Mutating a helical minibinder against FliS

The starting design was a 65-residue minibinder that laid two helices across a mostly helical face of FliS, a flagellar secretion chaperone from Thermodesulfobium.

Target sequence: MKEEKIVSYGSQVYKTNELETSPPWKIVIMSYEAIIKNLKIAKESIKNKDLFTKSKSISKAQMIIFTLISMLDQNQDKEIVGSLSSLYFYYVKELTLANAENSVERIDNIISLVKALKESWEEAFLKMGLLVK

Starting design: MSEFLEALIEAFEGAIEKAEELIEEERESGDPDAEEIIERLEEAEEIARRSLEISRRRLEEAAAQ

The predicted pose of the binder on its target:
């Protein structure tokens, strides 16, 4: 096959993350965006009295946060992983409370906190050359 | 390592700043639930401040060799 000869030329394929033990930074940023998106859906669902969609969207956001926690468990400093995980567990807990109370305000606060964290990560990653915008 | 720690410090500083902004907005809101909401936001700030302290200590340790 012609493409297999070309792949042979590219046999020097790098694993882009061999110098890093963390997940790709783009996936982290996309995860934050997905959390915010689902929380905005949940907030709108409360306003529309669609409690099923509200609970589903909050659960999706929480699942994404748990995925972020599990991704931190890769060859990272345990104390540093614990610090970031504590903040993520705080968000999961606050989302459970917001869901139980149908609280648009609690969801808005969580969106604001997550957005600020995302923006700080983006700034830092751009300085480190890990993201291009 | 030190670049990652600097990124963490920046992230936690941003989290603290946002939490403080939300607390102040809530104090000015007149909302009957304001005290409870402030307590939750203060928990976010406390977690971020503890995490910031850890990150700064680790950065100092890395700089000292």
């Amino acid at each position: 096959m012609k493409e297999e000869k070309i792949v042979s030329y590219g046999s020097q394929v790098y694993k882009t993350n061999e110098l890093e033990t963390s997940p790709p930074w783009k996936i982290v940023i996309m995860s934050y965006e997905a959390i915010i998106k689902n929380l905005k859906i949940a907030k709108e669902s409360i306003k529309n009295k669609d409690l099923f969609t509200k609970s589903k969207s909050i659960s999706k956001a929480q699942m994404i946060i748990f995925t972020l926690i599990s991704m931190l468990d890769q060859n990272q400093d345990k104390e540093i992983v614990g610090s970031l995980s504590s903040l993520y567990f705080y968000y999961v807990k606050e989302l459970t409370l917001a869901n139980a109370e149908n609280s648009v305000e609690r969801i808005d606060n969580i969106i604001s906190l997550v957005k600020a964290l995302k923006e700080s990560w983006e700034e830092a990653f751009l300085k480190m050359g890990l993201l291009v915008k | 390592m030190s670049e990652f720690l600097e990124a963490l410090i920046e992230a936690f500083e941003g989290a603290i700043e946002k939490a403080e902004e939300l607390i102040e907005e809530e104090r000015e809101s007149g909302d009957p639930d304001a005290e409870e909401i402030i307590e939750r936001l203060e928990e976010a700030e406390e977690i971020a401040r503890r995490s910031l302290e850890i990150s700064r200590r680790r950065l100092e340790e890395a700089a000292a060799q």

The binder's first helix rested on nonpolar target residues, including I80, L84, L87, L113 and W121. Its second ran along the target's S83 and Y90, with salt bridges near both ends. All structures were computed, and every binding outcome is a prediction from a modelled interface, not a measurement. Each mutant was made from, and compared with, the best design so far, called the working design.

The first mutant changed E to W at position 26, where the glutamate had sat near the like charge of the target's E105. It ranked lower. The tryptophan packed on E105 and hydrogen-bonded to the target's N109, but the binder's I37 lost its packing on E105, which may have offset those gains.

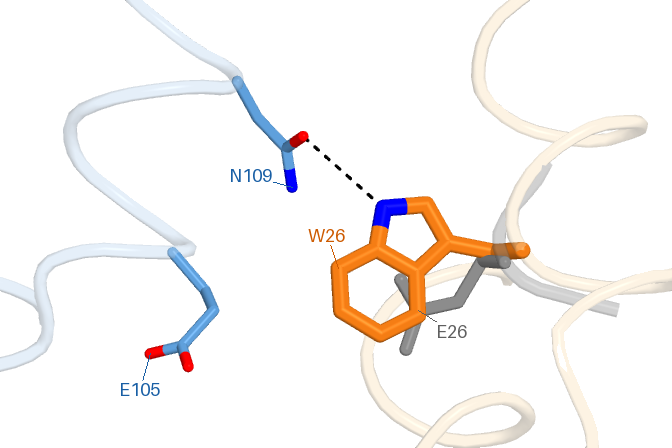
E to W at position 26 beside E105 and N109, with the old side chain gray, the new one orange and target residues blue. In every panel, a dashed line is a polar contact in that particular model; the discussion ignores those that don't recur across predictions.

The next combined F to N at position 4 with F to H at position 12. The first phenylalanine had packed on the target's W121, the second on its S83, L84 and L87. Predicted affinity was far lower, and the binder could not be placed reliably. Putting two polar side chains against largely nonpolar surface probably undermined the first helix's hold.

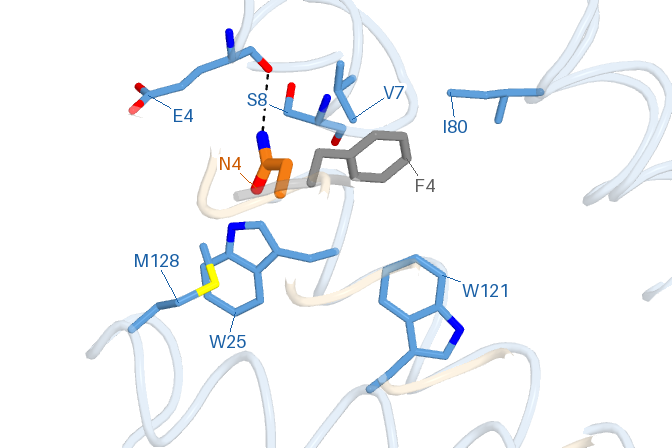
F to N at position 4, with target residues including I80, W121 and M128.

E to S at position 26 was paired with I to S at position 47, replacing the glutamate near the target's E105 and an isoleucine lying on its S86, L87 and Y90. The mutant was predicted to bind far worse, with no dependable binding arrangement. Serine is too small and polar to cover the isoleucine's patch, a plausible cause, though neither mutation was tested alone.

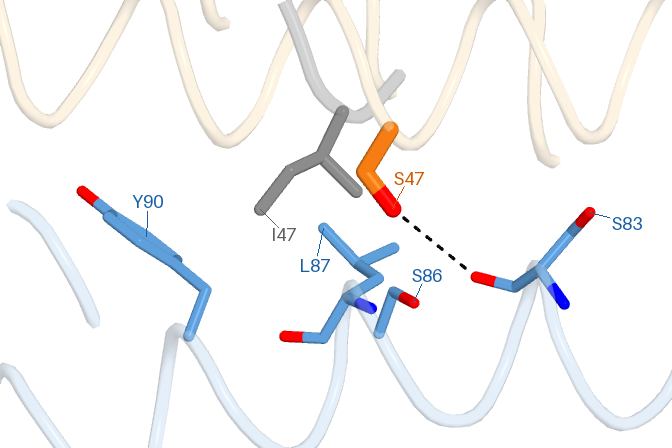
I to S at position 47, with target S83, S86, L87 and Y90.

Another mutant carried R to K at position 40 and R to E at position 57. The binder's R40 had a backbone hydrogen bond with the target's Y90 and a salt bridge to E94, and its R57 bridged to the target's E79. The pair ranked far lower. Lysine kept both interactions at position 40, whereas the new glutamate held no lasting contact, so reversing the charge opposite E79 was the likelier cause.

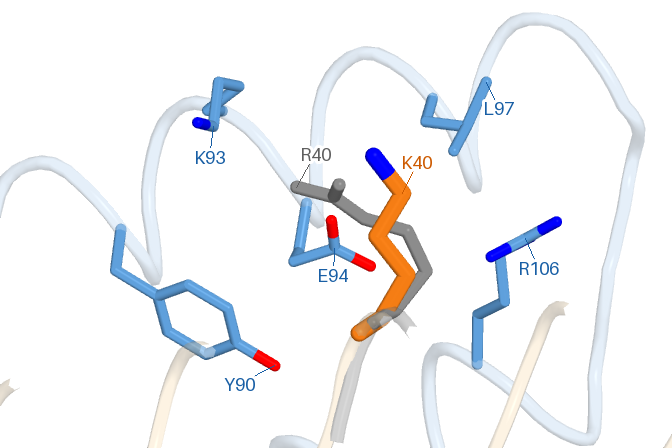
R to K at position 40, with target residues including Y90, K93 and E94.

Four mutations then came together: L to I at position 22, E to Q at position 26, S to A at position 55 and R to K at position 57. On the target, the leucine had packed on N109, S112 and L113, the glutamate lay near E105, the serine grazed I80 and the arginine paired with E79. Predicted binding was far weaker. The model settled on no trustworthy placement, leaving no contacts to explain why such conservative swaps cost so much.

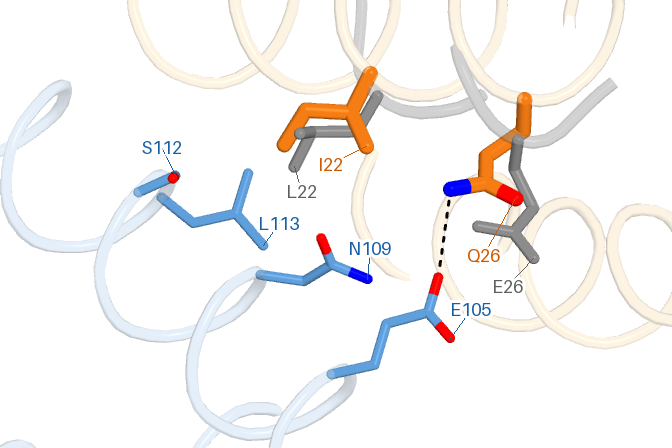
L to I at position 22 and E to Q at position 26, with target E105, N109, S112 and L113.

F to Y at position 12 added a hydroxyl to the ring lying on the target's S83, L84 and L87. This mutant was predicted to bind more tightly and became the working design. Tyrosine still packed on both leucines and also hydrogen-bonded to S83 and the backbone of L84. The site seemed to suit a ring with a polar tip.

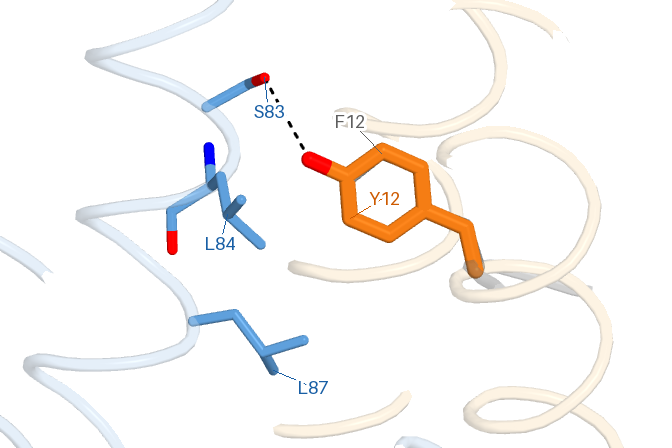
F to Y at position 12, with target S83, L84 and L87.

Y to N at position 12 then replaced that tyrosine, which both packed and hydrogen-bonded around the target's L84. Predicted affinity was lower. Asparagine made no persistent contact, suggesting that a polar group needed the ring's reach and bulk to help here.

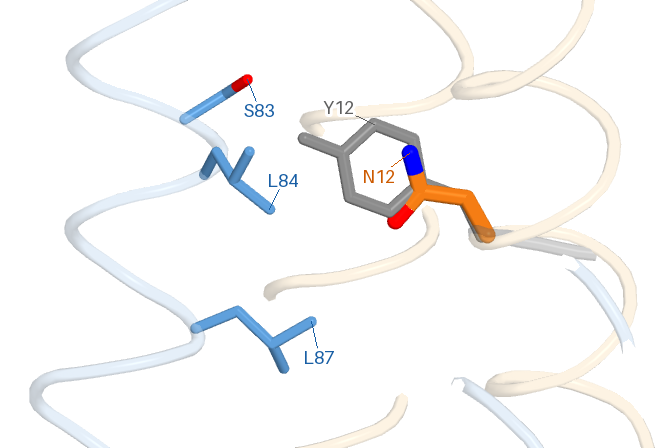
Y to N at position 12, with target S83, L84 and L87.

A to V at position 11 came with R to S at position 40. The alanine had touched the target's W121, and the arginine its Y90 and E94. The mutant ranked higher, and both mutations were carried forward. Valine packed on the target's S120 as well as W121, while serine kept the backbone bond with Y90 and hydrogen-bonded to Y90 and E94 in place of the salt bridge. Fuller packing, the new bonds or both could have helped.

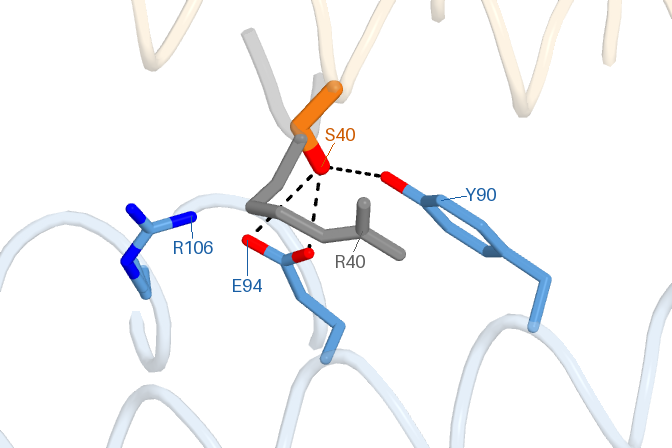
R to S at position 40, with target Y90, E94 and R106.

The next mutant combined E to H at position 10, L to S at position 41, A to F at position 44 and I to H at position 47. On the target, these had respectively bridged to K127, packed on N109, touched Y90 and covered S86, L87 and Y90. It was predicted to bind worse. The binder's H10 hydrogen-bonded to the target's E123 and its S41 to N109, and the phenylalanine reached the target's L87, Y90, Y91 and L113. However, the K127 bridge was gone and the binder's H47 only skimmed the surface, losses that may have outweighed the gains.

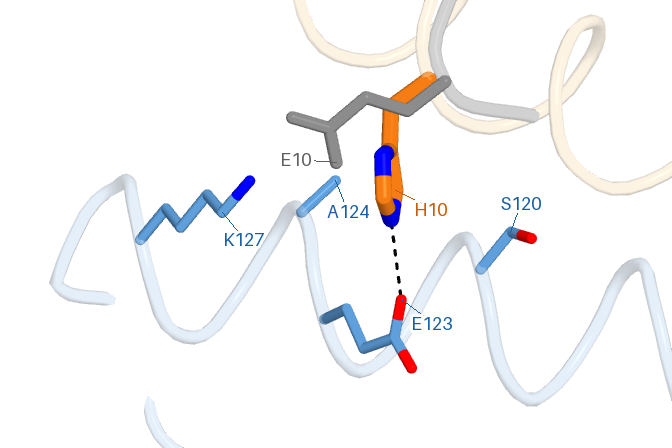
E to H at position 10, with target S120, E123, A124 and K127.

E to Q at position 3, which lay on the target's M128, accompanied S to R at position 40, which hydrogen-bonded to the target's Y90 and E94. The ranking hardly moved, and the working design stayed. Glutamine still packed on M128, and arginine recovered the E94 bridge while nearing the target's positive K93. Position 40 thus seemed tolerant, hinting that the valine at position 11 had mattered more in the earlier gain.

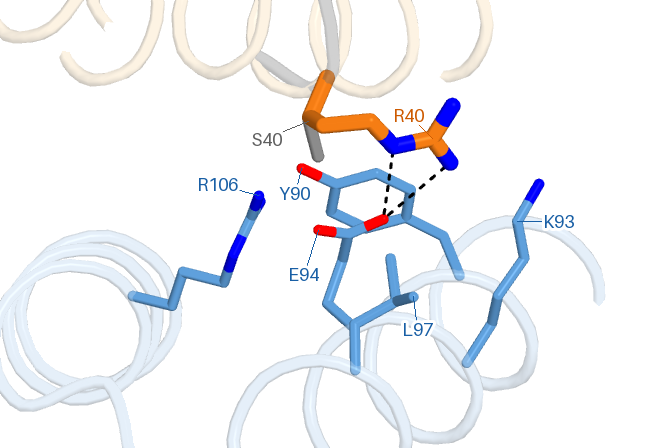
S to R at position 40, with target residues including Y90, K93 and E94.

L to R at position 41 and R to G at position 57 replaced a leucine on the target's N109 and the arginine bridging to its E79. Predicted affinity fell sharply. The new arginine hydrogen-bonded to N109, but glycine kept no stable contact, and the binder's Y12 lost its bond to the target's L84 backbone. Losing the bridge and putting flexible glycine in a helix may both have hurt.

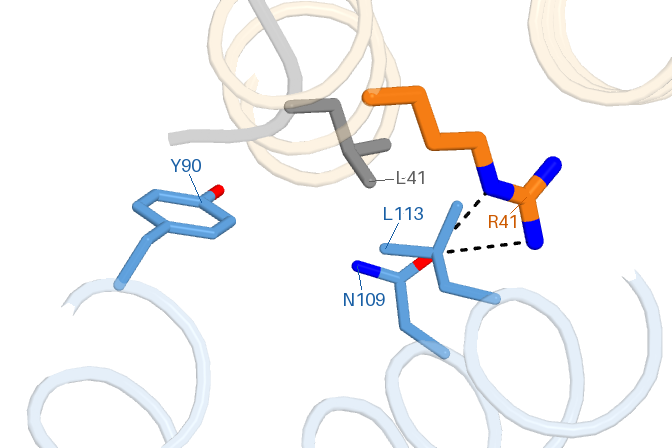
L to R at position 41, with target Y90, N109 and L113.

Another mutant brought together A to H at position 15, E to W at position 26, I to N at position 37 and A to G at position 44. On the target, the first alanine had only brushed L113 and L117, the glutamate sat near E105, the isoleucine packed on E105 and R106, and the second alanine touched Y90. It was predicted to bind better and became the working design. Histidine packed on the target's L87, Y91, L113 and L117 and hydrogen-bonded to Y91, apparently filling an underused hollow, while glycine made little contact and may have left it room. Tryptophan packed on the target's E105, and both it and asparagine hydrogen-bonded to N109. Since the tryptophan had ranked lower alone, its effect may depend on its neighbours, and no single mutation could be credited.

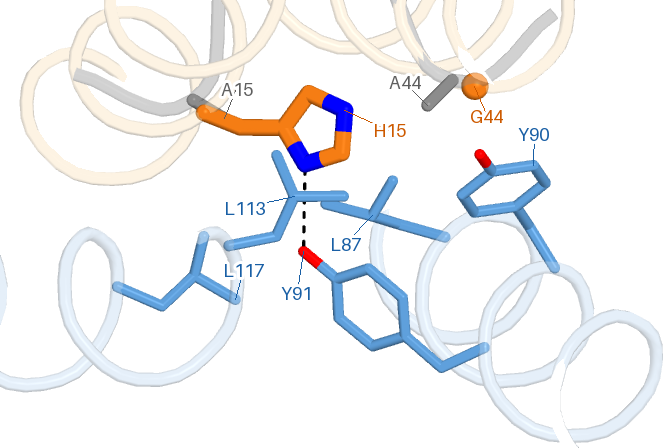
A to H at position 15 and A to G at position 44, with target L87, Y90, Y91, L113 and L117.

E to N at position 3 shortened the side chain resting on the target's M128. Predicted affinity was essentially unchanged, and the mutation was not kept. Asparagine held the same contact, so charge seemed unimportant there.

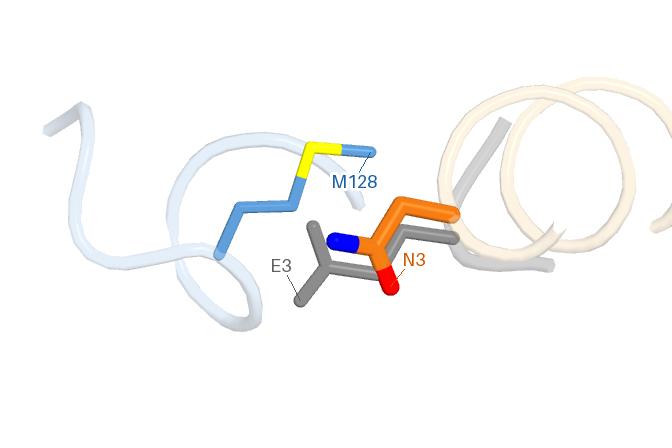
E to N at position 3, with target M128.

S to G at position 51 removed a side chain that packed on the target's S83 and hydrogen-bonded to its backbone. The mutant ranked about level with the working design, which was retained. Glycine scarcely reached S83, but the binder's Y12 now packed there and its L8 on the target's I80, perhaps compensating.

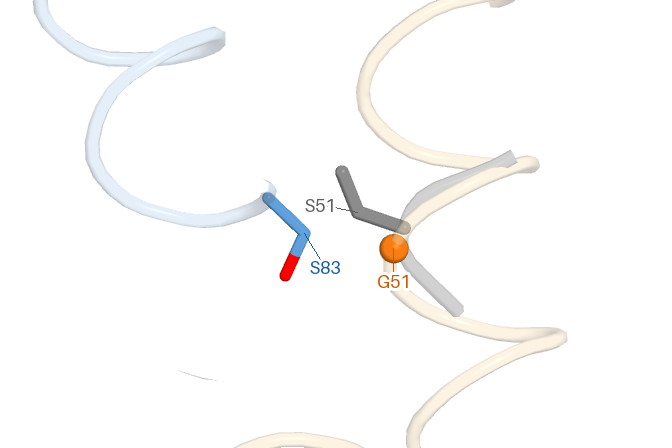
S to G at position 51, with target S83.

Y to F at position 12 and G to A at position 44 restored two starting residues. The tyrosine had hydrogen-bonded to the target's S83 and L84, and the glycine had lightly touched its L87 and Y90. The mutant was predicted to bind more weakly. Alanine packed on Y90, but phenylalanine lacked both hydrogen bonds, and the binder's H15 no longer packed on the target's Y91. This fitted the earlier benefit of the hydroxyl, though crowding by alanine may have contributed.

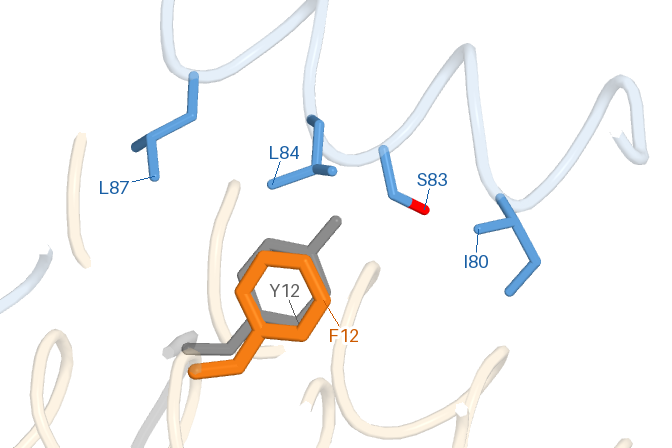
Y to F at position 12, with target I80, S83, L84 and L87.

E to Q at position 43 neutralized a glutamate that packed on the target's Y90 and bridged to K93 while lying near E94. It was predicted to bind about equally well and was not adopted. Glutamine kept just a hydrogen bond to K93, so relief from repulsion by E94 may have balanced the lost contacts.

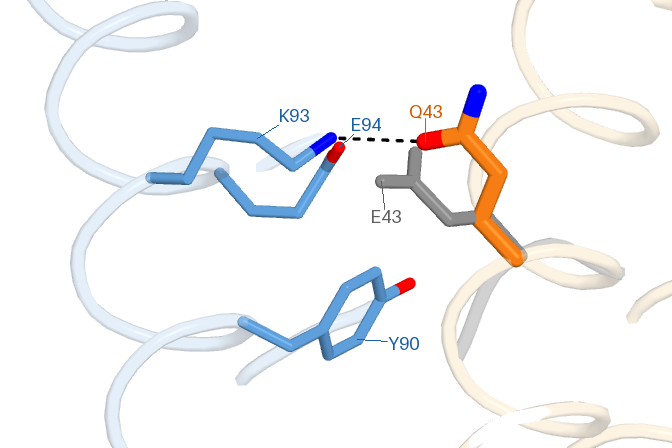
E to Q at position 43, with target Y90, K93 and E94.

The best design overall carried V11, Y12, H15, W26, N37, S40 and G44. It ranked far higher than the start, and its interface was modelled with confidence.

Final design: MSEFLEALIEVYEGHIEKAEELIEEWRESGDPDAEENIESLEEGEEIARRSLEISRRRLEEAAAQ

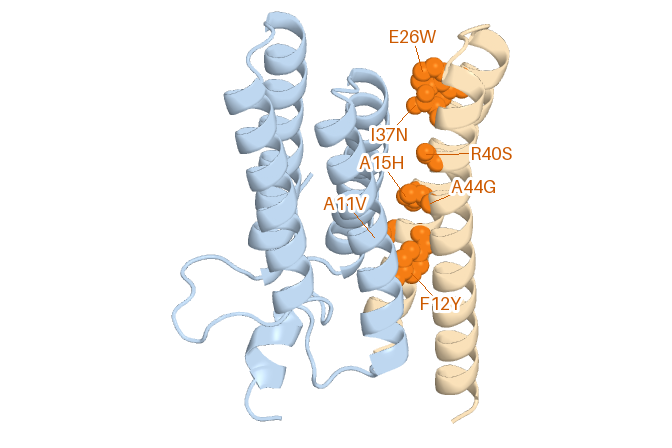
The final complex, with the target pale blue, the binder pale orange and side chains that differ from the start as orange spheres.

For this target, the predictions favor a first helix that fills the nonpolar surface and adds well-placed hydrogen bonds. The clearest preference was tyrosine at binder position 12, covering the target's L84 and L87 while bonding to S83 and the L84 backbone. Combined mutations also supported valine at position 11 against the target's W121, histidine at 15 reaching its Y91 with glycine at 44, and hydrogen-bond donors at 26 and 37 facing its N109.

On the second helix, the predictions favor keeping a nonpolar residue such as isoleucine at position 47 and arginine at 57 opposite the target's E79. Every mutant that altered either ranked lower, although each carried other mutations too. Binder positions 3, 40, 43 and 51 tolerated the swaps that left those two intact. The changes to avoid, on these predictions, are small polar residues in place of the binder's F4, Y12 or I47, loss of the Y12 hydroxyl, and an acidic residue or glycine facing the target's E79.